# Recognizing Strands, Charges and an Aromatic Tail on a LysM Protein

A site that mixes hydrophobic side chains with charges of both signs poses a chemical problem: a partner must shield the former from water without leaving the latter buried and unpaired. The target here, the peptidoglycan-binding LysM protein from Cellvibrionaceae, presented such a mixture, with aliphatic residues on its strands, acids and bases nearby, and aromatic rings in its C-terminal tail.

Target sequence: MLEFSIKPRLCVLSAGEEVCRDTLEVRWSADRARSLCLYRADDDQPLRCWEQATKGSFNFELSARATTRFQLREQGAGEPLGQQDFRVVHEERKYRHPRRNPWSFF

The starting design was a helical minibinder of 66 residues: PYYYERYLRELERIAELLERQFGEFDFELIREYFYRKIYRYFDDERELEEVFERFERRYRRRRRRQ

Predicted starting complex, target first:
Amino acid sequence: MLEFSIKPRLCVLSAGEEVCRDTLEVRWSADRARSLCLYRADDDQPLRCWEQATKGSFNFELSARATTRFQLREQGAGEPLGQQDFRVVHEERKYRHPRRNPWSFF
Amino acid sequence: PYYYERYLRELERIAELLERQFGEFDFELIREYFYRKIYRYFDDERELEEVFERFERRYRRRRRRQ
């Protein structure tokens, strides 16, 4: 059994914003020691690897213009052990003429 | 209160965007986003929970009518 999470996993871009910038916290745990790496699904270079570990954590700065898929892959395996998406949604431009940050009421 | 309703409408809007773009969503995904973005504007975490629970009930009710 493998547990795999990322935080945050949703970004809502307001009109005029094109890039999500955030620090992603990745955590994983397994019921046995594993040697695995974290990848973006479309990138051959791993972000971080662990050797003979039962758990791991990793924080990194993410800049994303669209939904980005992350995978945990065991070394030498063809299929990922776990998968998580950082989801990006875009607000429509002319919708209600919103302020840049709809959560700001000051 | 009036600003309570504004939060509810924005949460519903986010849910609609997620459904439109991905075909489905998990309420927990929106809860994590909501709590992370606006917890500092509430005096009490229970207020946050009430807003989210009302959103979830209203949105589920809308979905059943579709």
């Amino acid at each position: 059994m493998l547990e795999f999470s990322i935080k945050p996993r949703l970004c809502v871009l307001s009109a005029g914003e094109e890039v999500c910038r955030d620090t992603l916290e990745v955590r994983w745990s397994a019921d046995r020691a594993r040697s695995l790496c974290l990848y973006r699904a479309d990138d051959d270079q791993p972000l971080r690897c662990w050797e003979q570990a039962t758990k791991g954590s990793f924080n990194f700065e993410l800049s994303a213009r669209a939904t980005t898929r992350f995978q945990l892959r065991e070394q030498g395996a063809g299929e990922p052990l776990g998968q998580q998406d950082f989801r990006v949604v875009h607000e429509e431009r002319k919708y209600r003429h919103p302020r840049r940050n709809p959560w700001s009421f000051f | 209160p009036y600003y309570y309703e504004r939060y509810l409408r924005e949460l519903e809007r986010i849910a609609e965007l997620l459904e439109r773009q991905f075909g489905e969503f998990d309420f927990e995904l929106i809860r994590e986003y909501f709590y992370r973005k606006i917890y500092r504007y509430f005096d009490d975490e229970r207020e946050l929970e009430e807003v989210f629970e009302r959103f979830e009930r209203r949105y589920r009710r809308r979905r059943r009518r579709q």

All structures were computer models, and the effects on binding were predicted from them rather than measured. Each trial introduced one or more mutations into the best design so far.

## The aliphatic patch and its borders

Trial 1 predicted that if the binder took on R13W/Q21L/R36L/I38F, its engagement with the target would be severely impaired. Binder Arg13 and Arg36 had formed salt bridges with target Glu91 and Asp22, respectively, which their neutral replacements could not supply. Binder Trp13 lay against target Val12, Glu91 and Arg93, and Leu21 stayed on target Val89, but Phe38 lost the isoleucine's contact with target Trp103. The binder also shifted position, and no single mutation could be blamed.

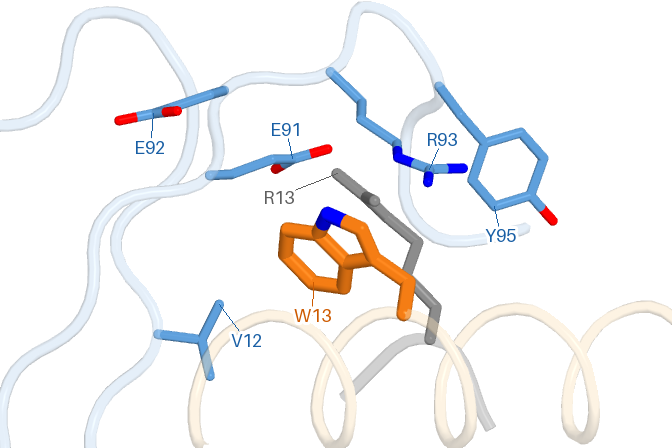
R13W is shown near target Val12, Glu91 and Arg93, with the old side chain gray, the new one orange and target residues blue. Throughout, dashed lines are the polar contacts of just the one model drawn; the text follows the consensus of the predictions, so the two can differ.

In trial 2, I38M in helix 2 produced tighter predicted binding than the starting design. Both isoleucine and methionine rested against target Trp103, so the contacts did not explain the gain. The mutation was carried forward, making this the best design so far.

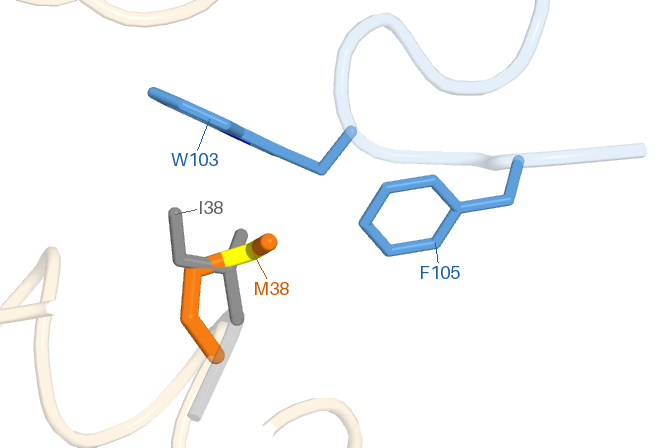
I38M is shown with target Trp103 and Phe105.

The computed outcome of R6F/R13Y/Q21L, in trial 3, was a large loss of binding. Binder Arg6 had hydrogen-bonded to the backbone of target Pro102 and Ser104, whereas phenylalanine, with no side-chain donor, found no lasting partner. Binder Tyr13 reached target Glu91, Arg93 and the Glu92 backbone, and Leu21 remained on target Val89. As in trial 1, binder Leu17 left target Glu91 and binder Leu18 left target Val89, suggesting that a ring at 13, leucine at 21, or both disturbed the seating of helix 1.

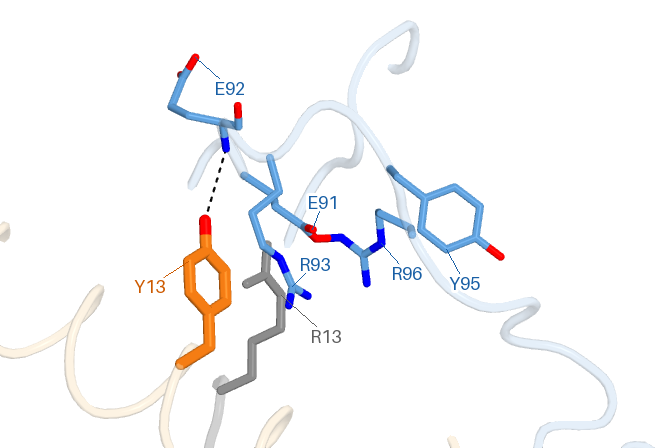
R13Y is shown with target Glu91, Glu92 and Arg93.

Trial 4 indicated that with I14T, the binder's engagement would likely be greatly impaired. Ile14, in the middle of binder helix 1, had covered target Val12; threonine only grazed that residue and target Leu10. Both side chains are beta-branched, but threonine is smaller and carries a hydroxyl. This isolated mutation therefore suggested that the patch needed nonpolar bulk.

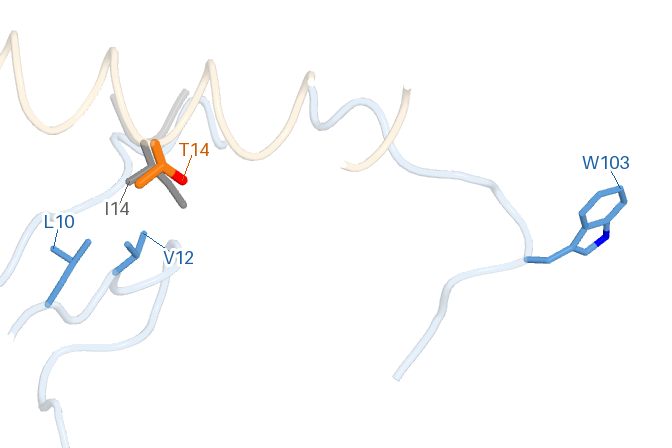
I14T is shown with target Leu10, Val12 and Trp103.

In trial 5, R6I/E10D/R13Y/L18P produced far looser predicted binding than the best design so far. The binder could not be placed reliably, leaving its new contacts unknown. Binder Leu18 had lain against target Leu10 and Val89, and proline, which lacks the amide hydrogen a helix needs, may have distorted helix 1. The accompanying mutations could also have contributed.

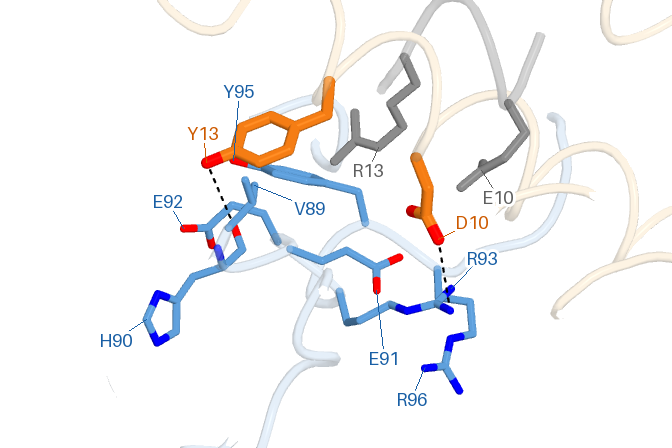
R13Y and E10D are shown with the target stretch from Val89 to Arg93.

The predicted outcome of Q21E/Y33H/F34I/R36K, in trial 6, was a large loss of binding. Binder Tyr33 and Phe34 had both touched target Trp103. His33 retained only target Leu10 and Val12, and Ile34 had no consistent partner. Binder Lys36 kept the salt bridge to target Asp22 but lost target Pro8, while Glu21 placed a charge against target Val89. Reduced aromatic surface on helix 2 was one plausible cause.

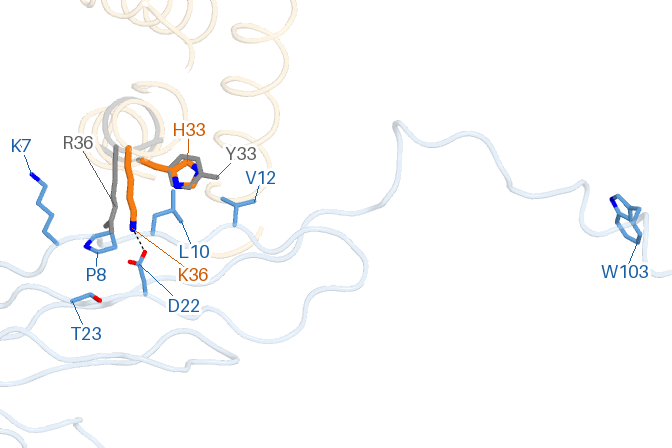
Y33H and R36K are shown with target Pro8, Leu10, Val12, Asp22 and Trp103.

## The aromatic tail and the flanks of the site

With R6G/E10V/R20K, in trial 7, the binder's engagement was expected to be preserved. Binder Gly6 gave up the hydrogen bonds to the target's tail, and Lys20 maintained the salt bridge with target Glu92. Binder Val10 only brushed target Pro102, but it removed a negative charge from beside target Glu91. Relief of that repulsion may have offset the lost contacts. These mutations were not carried forward.

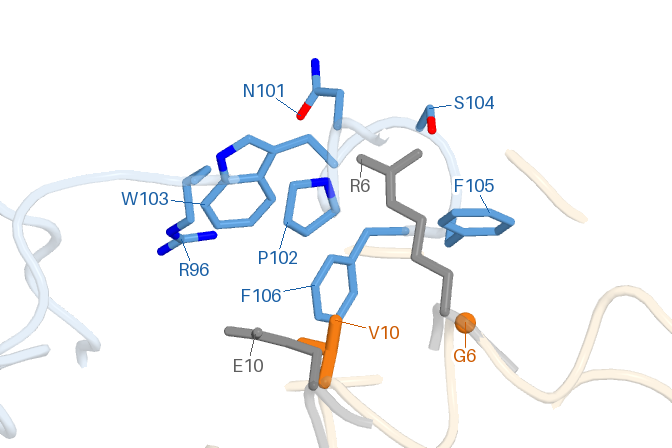
E10V and R6G are shown with the target tail from Asn101 to Phe106.

In trial 8, F22L/L29V/M38A produced tighter predicted binding than the best design so far, and all three mutations were kept. Binder Leu22 exchanged target Thr67 for Val89 while staying on target Arg87. Binder Val29 added Arg87 to its contacts with target Arg9 and Leu10, and Ala38 still reached target Trp103. Binder Tyr7 and Gln21 gained hydrogen bonds to the backbone of target Trp103 and His90, respectively. The new side chains may together have let the helices settle closer.

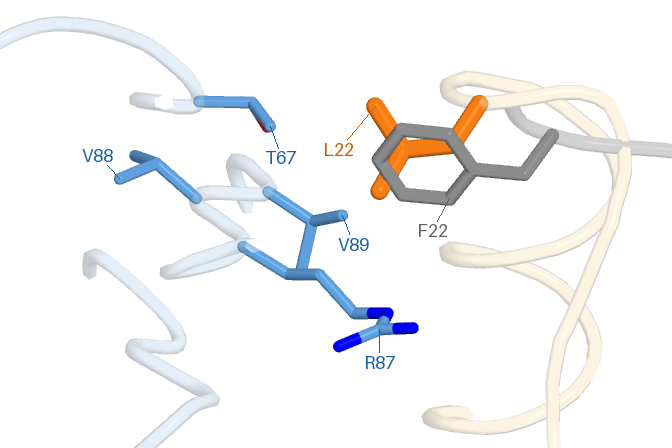
F22L is shown with target Thr67, Arg87 and Val89.

The computed outcome of L8I/E10R/D43A/R64A, in trial 9, was a gain in binding, and the set was carried forward. Binder Glu10 had paired with target Arg99 but also sat near the like charge of target Glu91. Arg10 instead formed a salt bridge with Glu91 and leaned on target Phe106, although binder Tyr7, Leu11 and Ile14 lost contact with target Trp103. Binder positions 8, 43 and 64 had no persistent target contacts before or after, so the charge reversal was the likeliest explanation, though it was not tested alone.

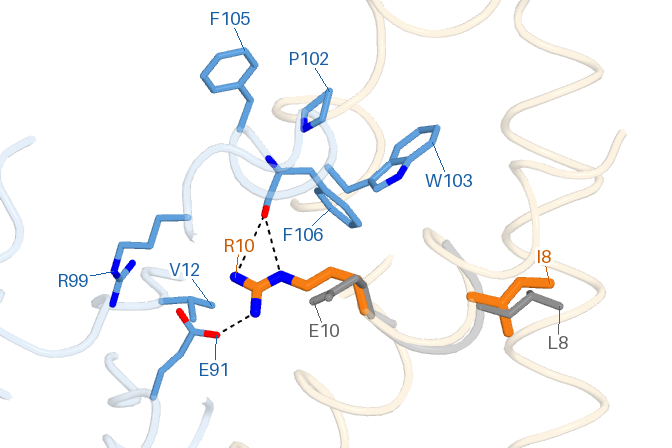
E10R and L8I are shown with target Glu91, Arg99, Trp103 and Phe106.

Trial 10 predicted that if the binder took on Y7L/E32Q/Y33I/F34L, its engagement would be severely impaired. No dependable arrangement of the complex emerged. Binder Tyr7, Tyr33 and Phe34 had gathered around target Phe106, and Glu32 had paired with target Arg9. Aliphatic side chains lack the broad faces of rings and glutamine lacks a charge, so both the aromatic cluster and the ion pair probably suffered.

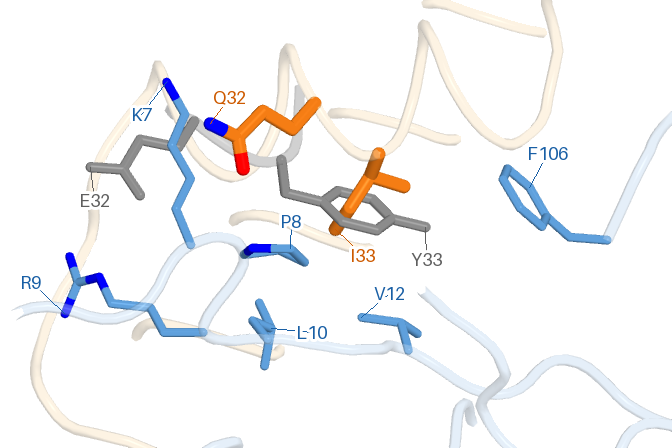
Y33I and E32Q are shown with target Arg9, Leu10, Val12 and Phe106.

In trial 11, R6M produced predicted binding equivalent to that of the best design so far. By this stage binder Arg6 had no regular partner, and methionine added a contact with target Phe105. Such peripheral contact with the tail apparently added little, and arginine was retained.

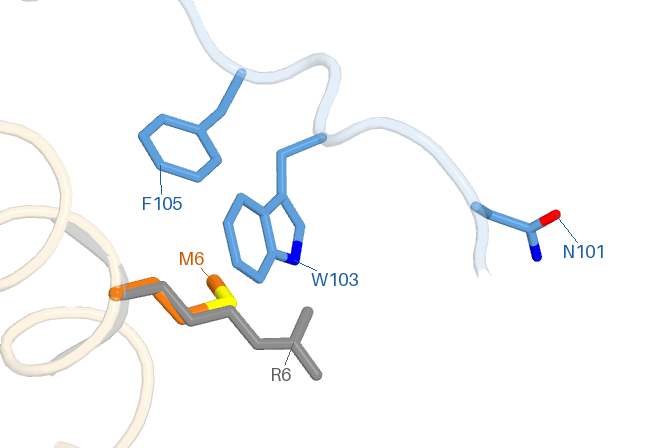
R6M is shown with target Asn101, Trp103 and Phe105.

## The strand and acidic loop facing helix 1

The predicted outcome of R10Q/I14L/L22F, in trial 12, was a loss of binding. Binder Gln10 touched target Trp103 and Ser104 but could not replace the salt bridge to target Glu91. Binder Leu14 met target Leu10 instead of Val12, a reminder that isomers can fit differently. Phenylalanine, restored at binder position 22, kept target Arg87 but lost Val89. Any of these changes could have contributed.

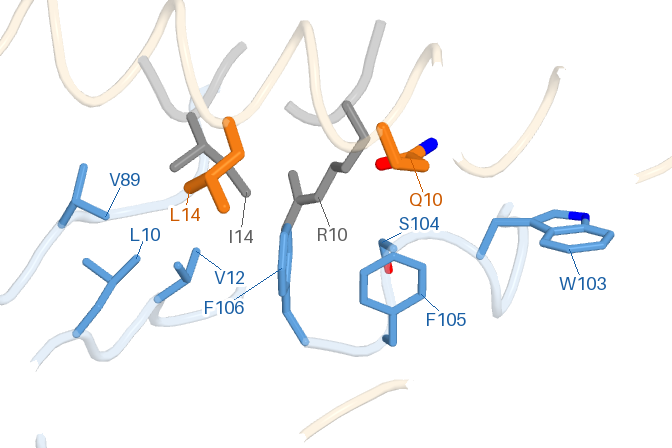
R10Q and I14L are shown with target Leu10, Val12, Trp103 and Ser104.

In trial 13, L18M/R20K/Q21N/E32D produced looser modelled binding than the best design so far. The polar links survived: binder Lys20 and Asp32 paired with target Glu92 and Arg9, and Asn21 still hydrogen-bonded to the target's His90 backbone. However, the shorter asparagine no longer nestled against His90, and binder Met18 kept target Leu10 while losing Arg87 and Val89. Poorer packing along the strand seemed the likely cost of these conservative mutations.

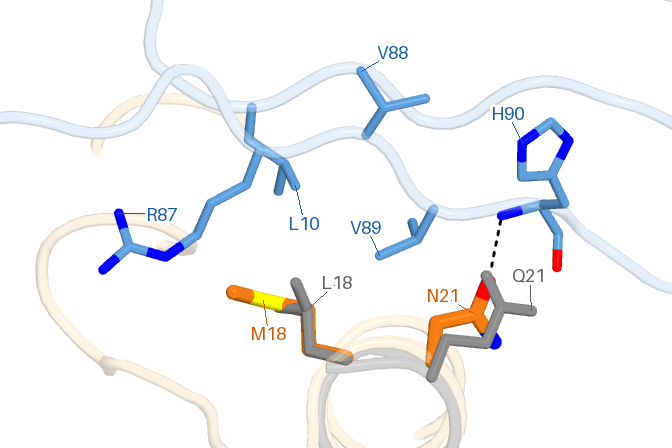
L18M and Q21N are shown with target Leu10, Arg87, Val89 and His90.

Trial 14 indicated that with R6G/R13M/L17Y, the binder's engagement would likely be greatly impaired. Binder Gly6 skimmed target Asn101, and Met13 lay on target Glu91. Binder Leu17 had spanned target Val89 and Glu91, whereas tyrosine met Val89 and His90. The larger ring may have displaced its neighbours, because binder Leu18 lost target Leu10, Gln21 lost target Val89, and Arg20 lost its salt bridge with target Glu92.

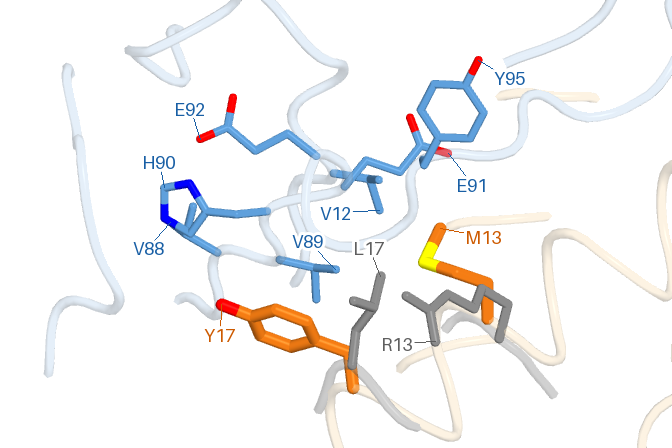
L17Y and R13M are shown with target Val89, His90, Glu91 and Glu92.

The computed outcome of R10E/L17M/E32H/A38L, in trial 15, was a large loss of binding. The binder's placement was too uncertain to assign new contacts. Glutamate at binder position 10 restored a like charge where arginine had paired with target Glu91, and His32 removed the acid that had paired with target Arg9. Electrostatics offered a plausible reason, but could not be separated from the changes at 17 and 38.

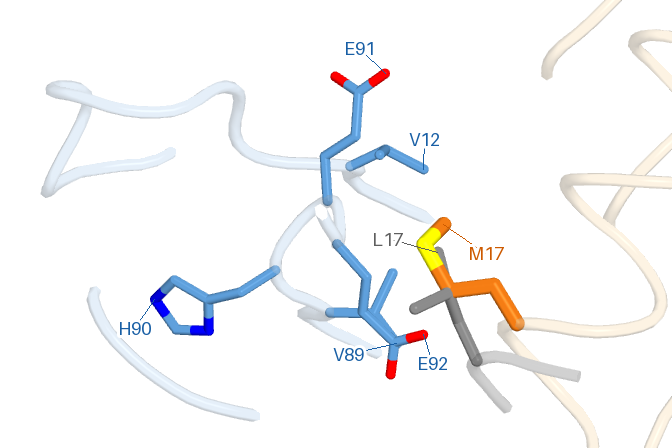
L17M is shown with target Val12, Val89 and Glu91.

In trial 16, R10K/L17I/R20Y/L22I produced far looser predicted binding than the best design so far. Binder Lys10 preserved the salt bridge to target Glu91, and both isoleucines kept the partners of the leucines they replaced. Binder Tyr20, however, lost the pairing with target Glu92, while binder Leu18 and Val29 slipped off target Arg87. The missing charge and altered branching may both have mattered.

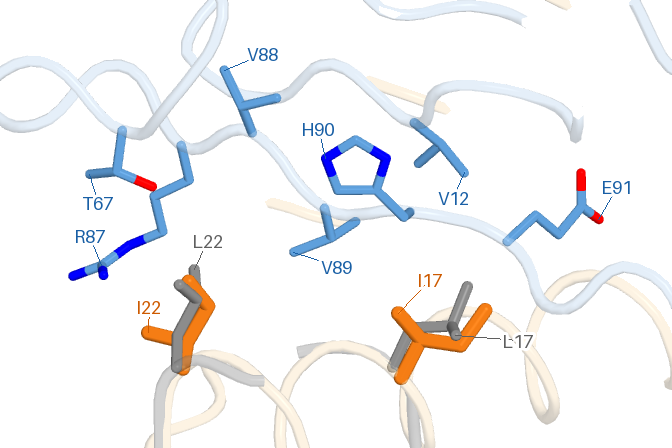
L22I and L17I are shown with target Arg87, Val89 and Glu91.

Trial 17 predicted that if the binder took on R10I/Q21T/E28G, its engagement would be severely impaired. Binder Ile10 touched target Trp103 and Phe106 but offered no charge to target Glu91. Binder Thr21, shorter than glutamine, lost the hydrogen bond to the target's His90 backbone and scarcely reached Val89. Binder position 28 remained marginal to the interface, although glycine can destabilize a helix. Binder Ile14 also left target Val12, suggesting that the disturbance had spread to the aliphatic patch.

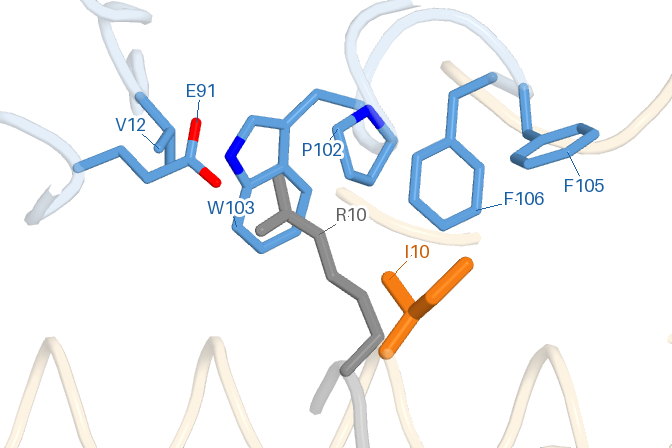
R10I is shown with target Glu91, Trp103 and Phe106.

## The interface as a whole

The best design overall came from trial 9 and was predicted to bind far better than the start, from which it differed by L8I/E10R/F22L/L29V/I38A/D43A/R64A.

Final sequence: PYYYERYIRRLERIAELLERQLGEFDFEVIREYFYRKAYRYFADERELEEVFERFERRYRRRRARQ

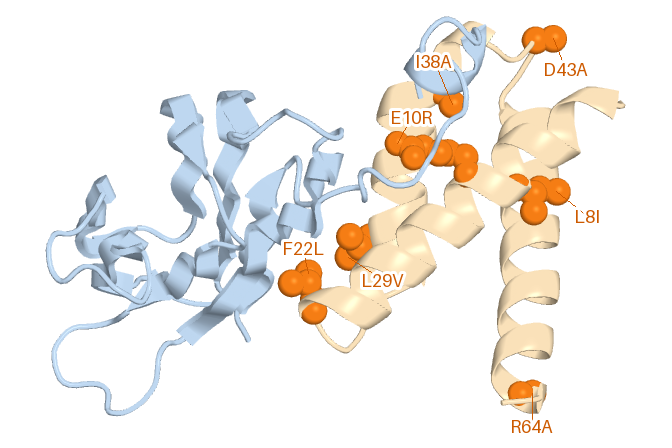
The final complex is shown with the target pale blue, the binder pale orange and the side chains that differ from the start as orange spheres.

The predictions favored an aliphatic face of binder Ile14, Leu17, Leu18, Leu22 and Val29 over target Leu10, Val12, Arg87 and Val89. Beside it, they favored aromatic side chains at binder positions 7, 33 and 34, which joined Leu11, Lys37 and the small Ala38 around target Phe106. At the rim they favored complementary charges, with binder Arg10, Arg20 and Arg36 facing target Glu91, Glu92 and Asp22, and binder Glu32 facing target Arg9. Binder Gln21 supplied an amide long enough both to lie against target His90 and to bond to its backbone.

The clearest thing to avoid was a small polar residue at binder position 14, since threonine there was tested alone. On the weaker evidence of combined mutations, the predictions also disfavored rings at binder positions 13 and 17, proline within helix 1, an acid near target Glu91, removal of the aromatic cluster, and hydrophobic replacements for the arginines at 20 and 36.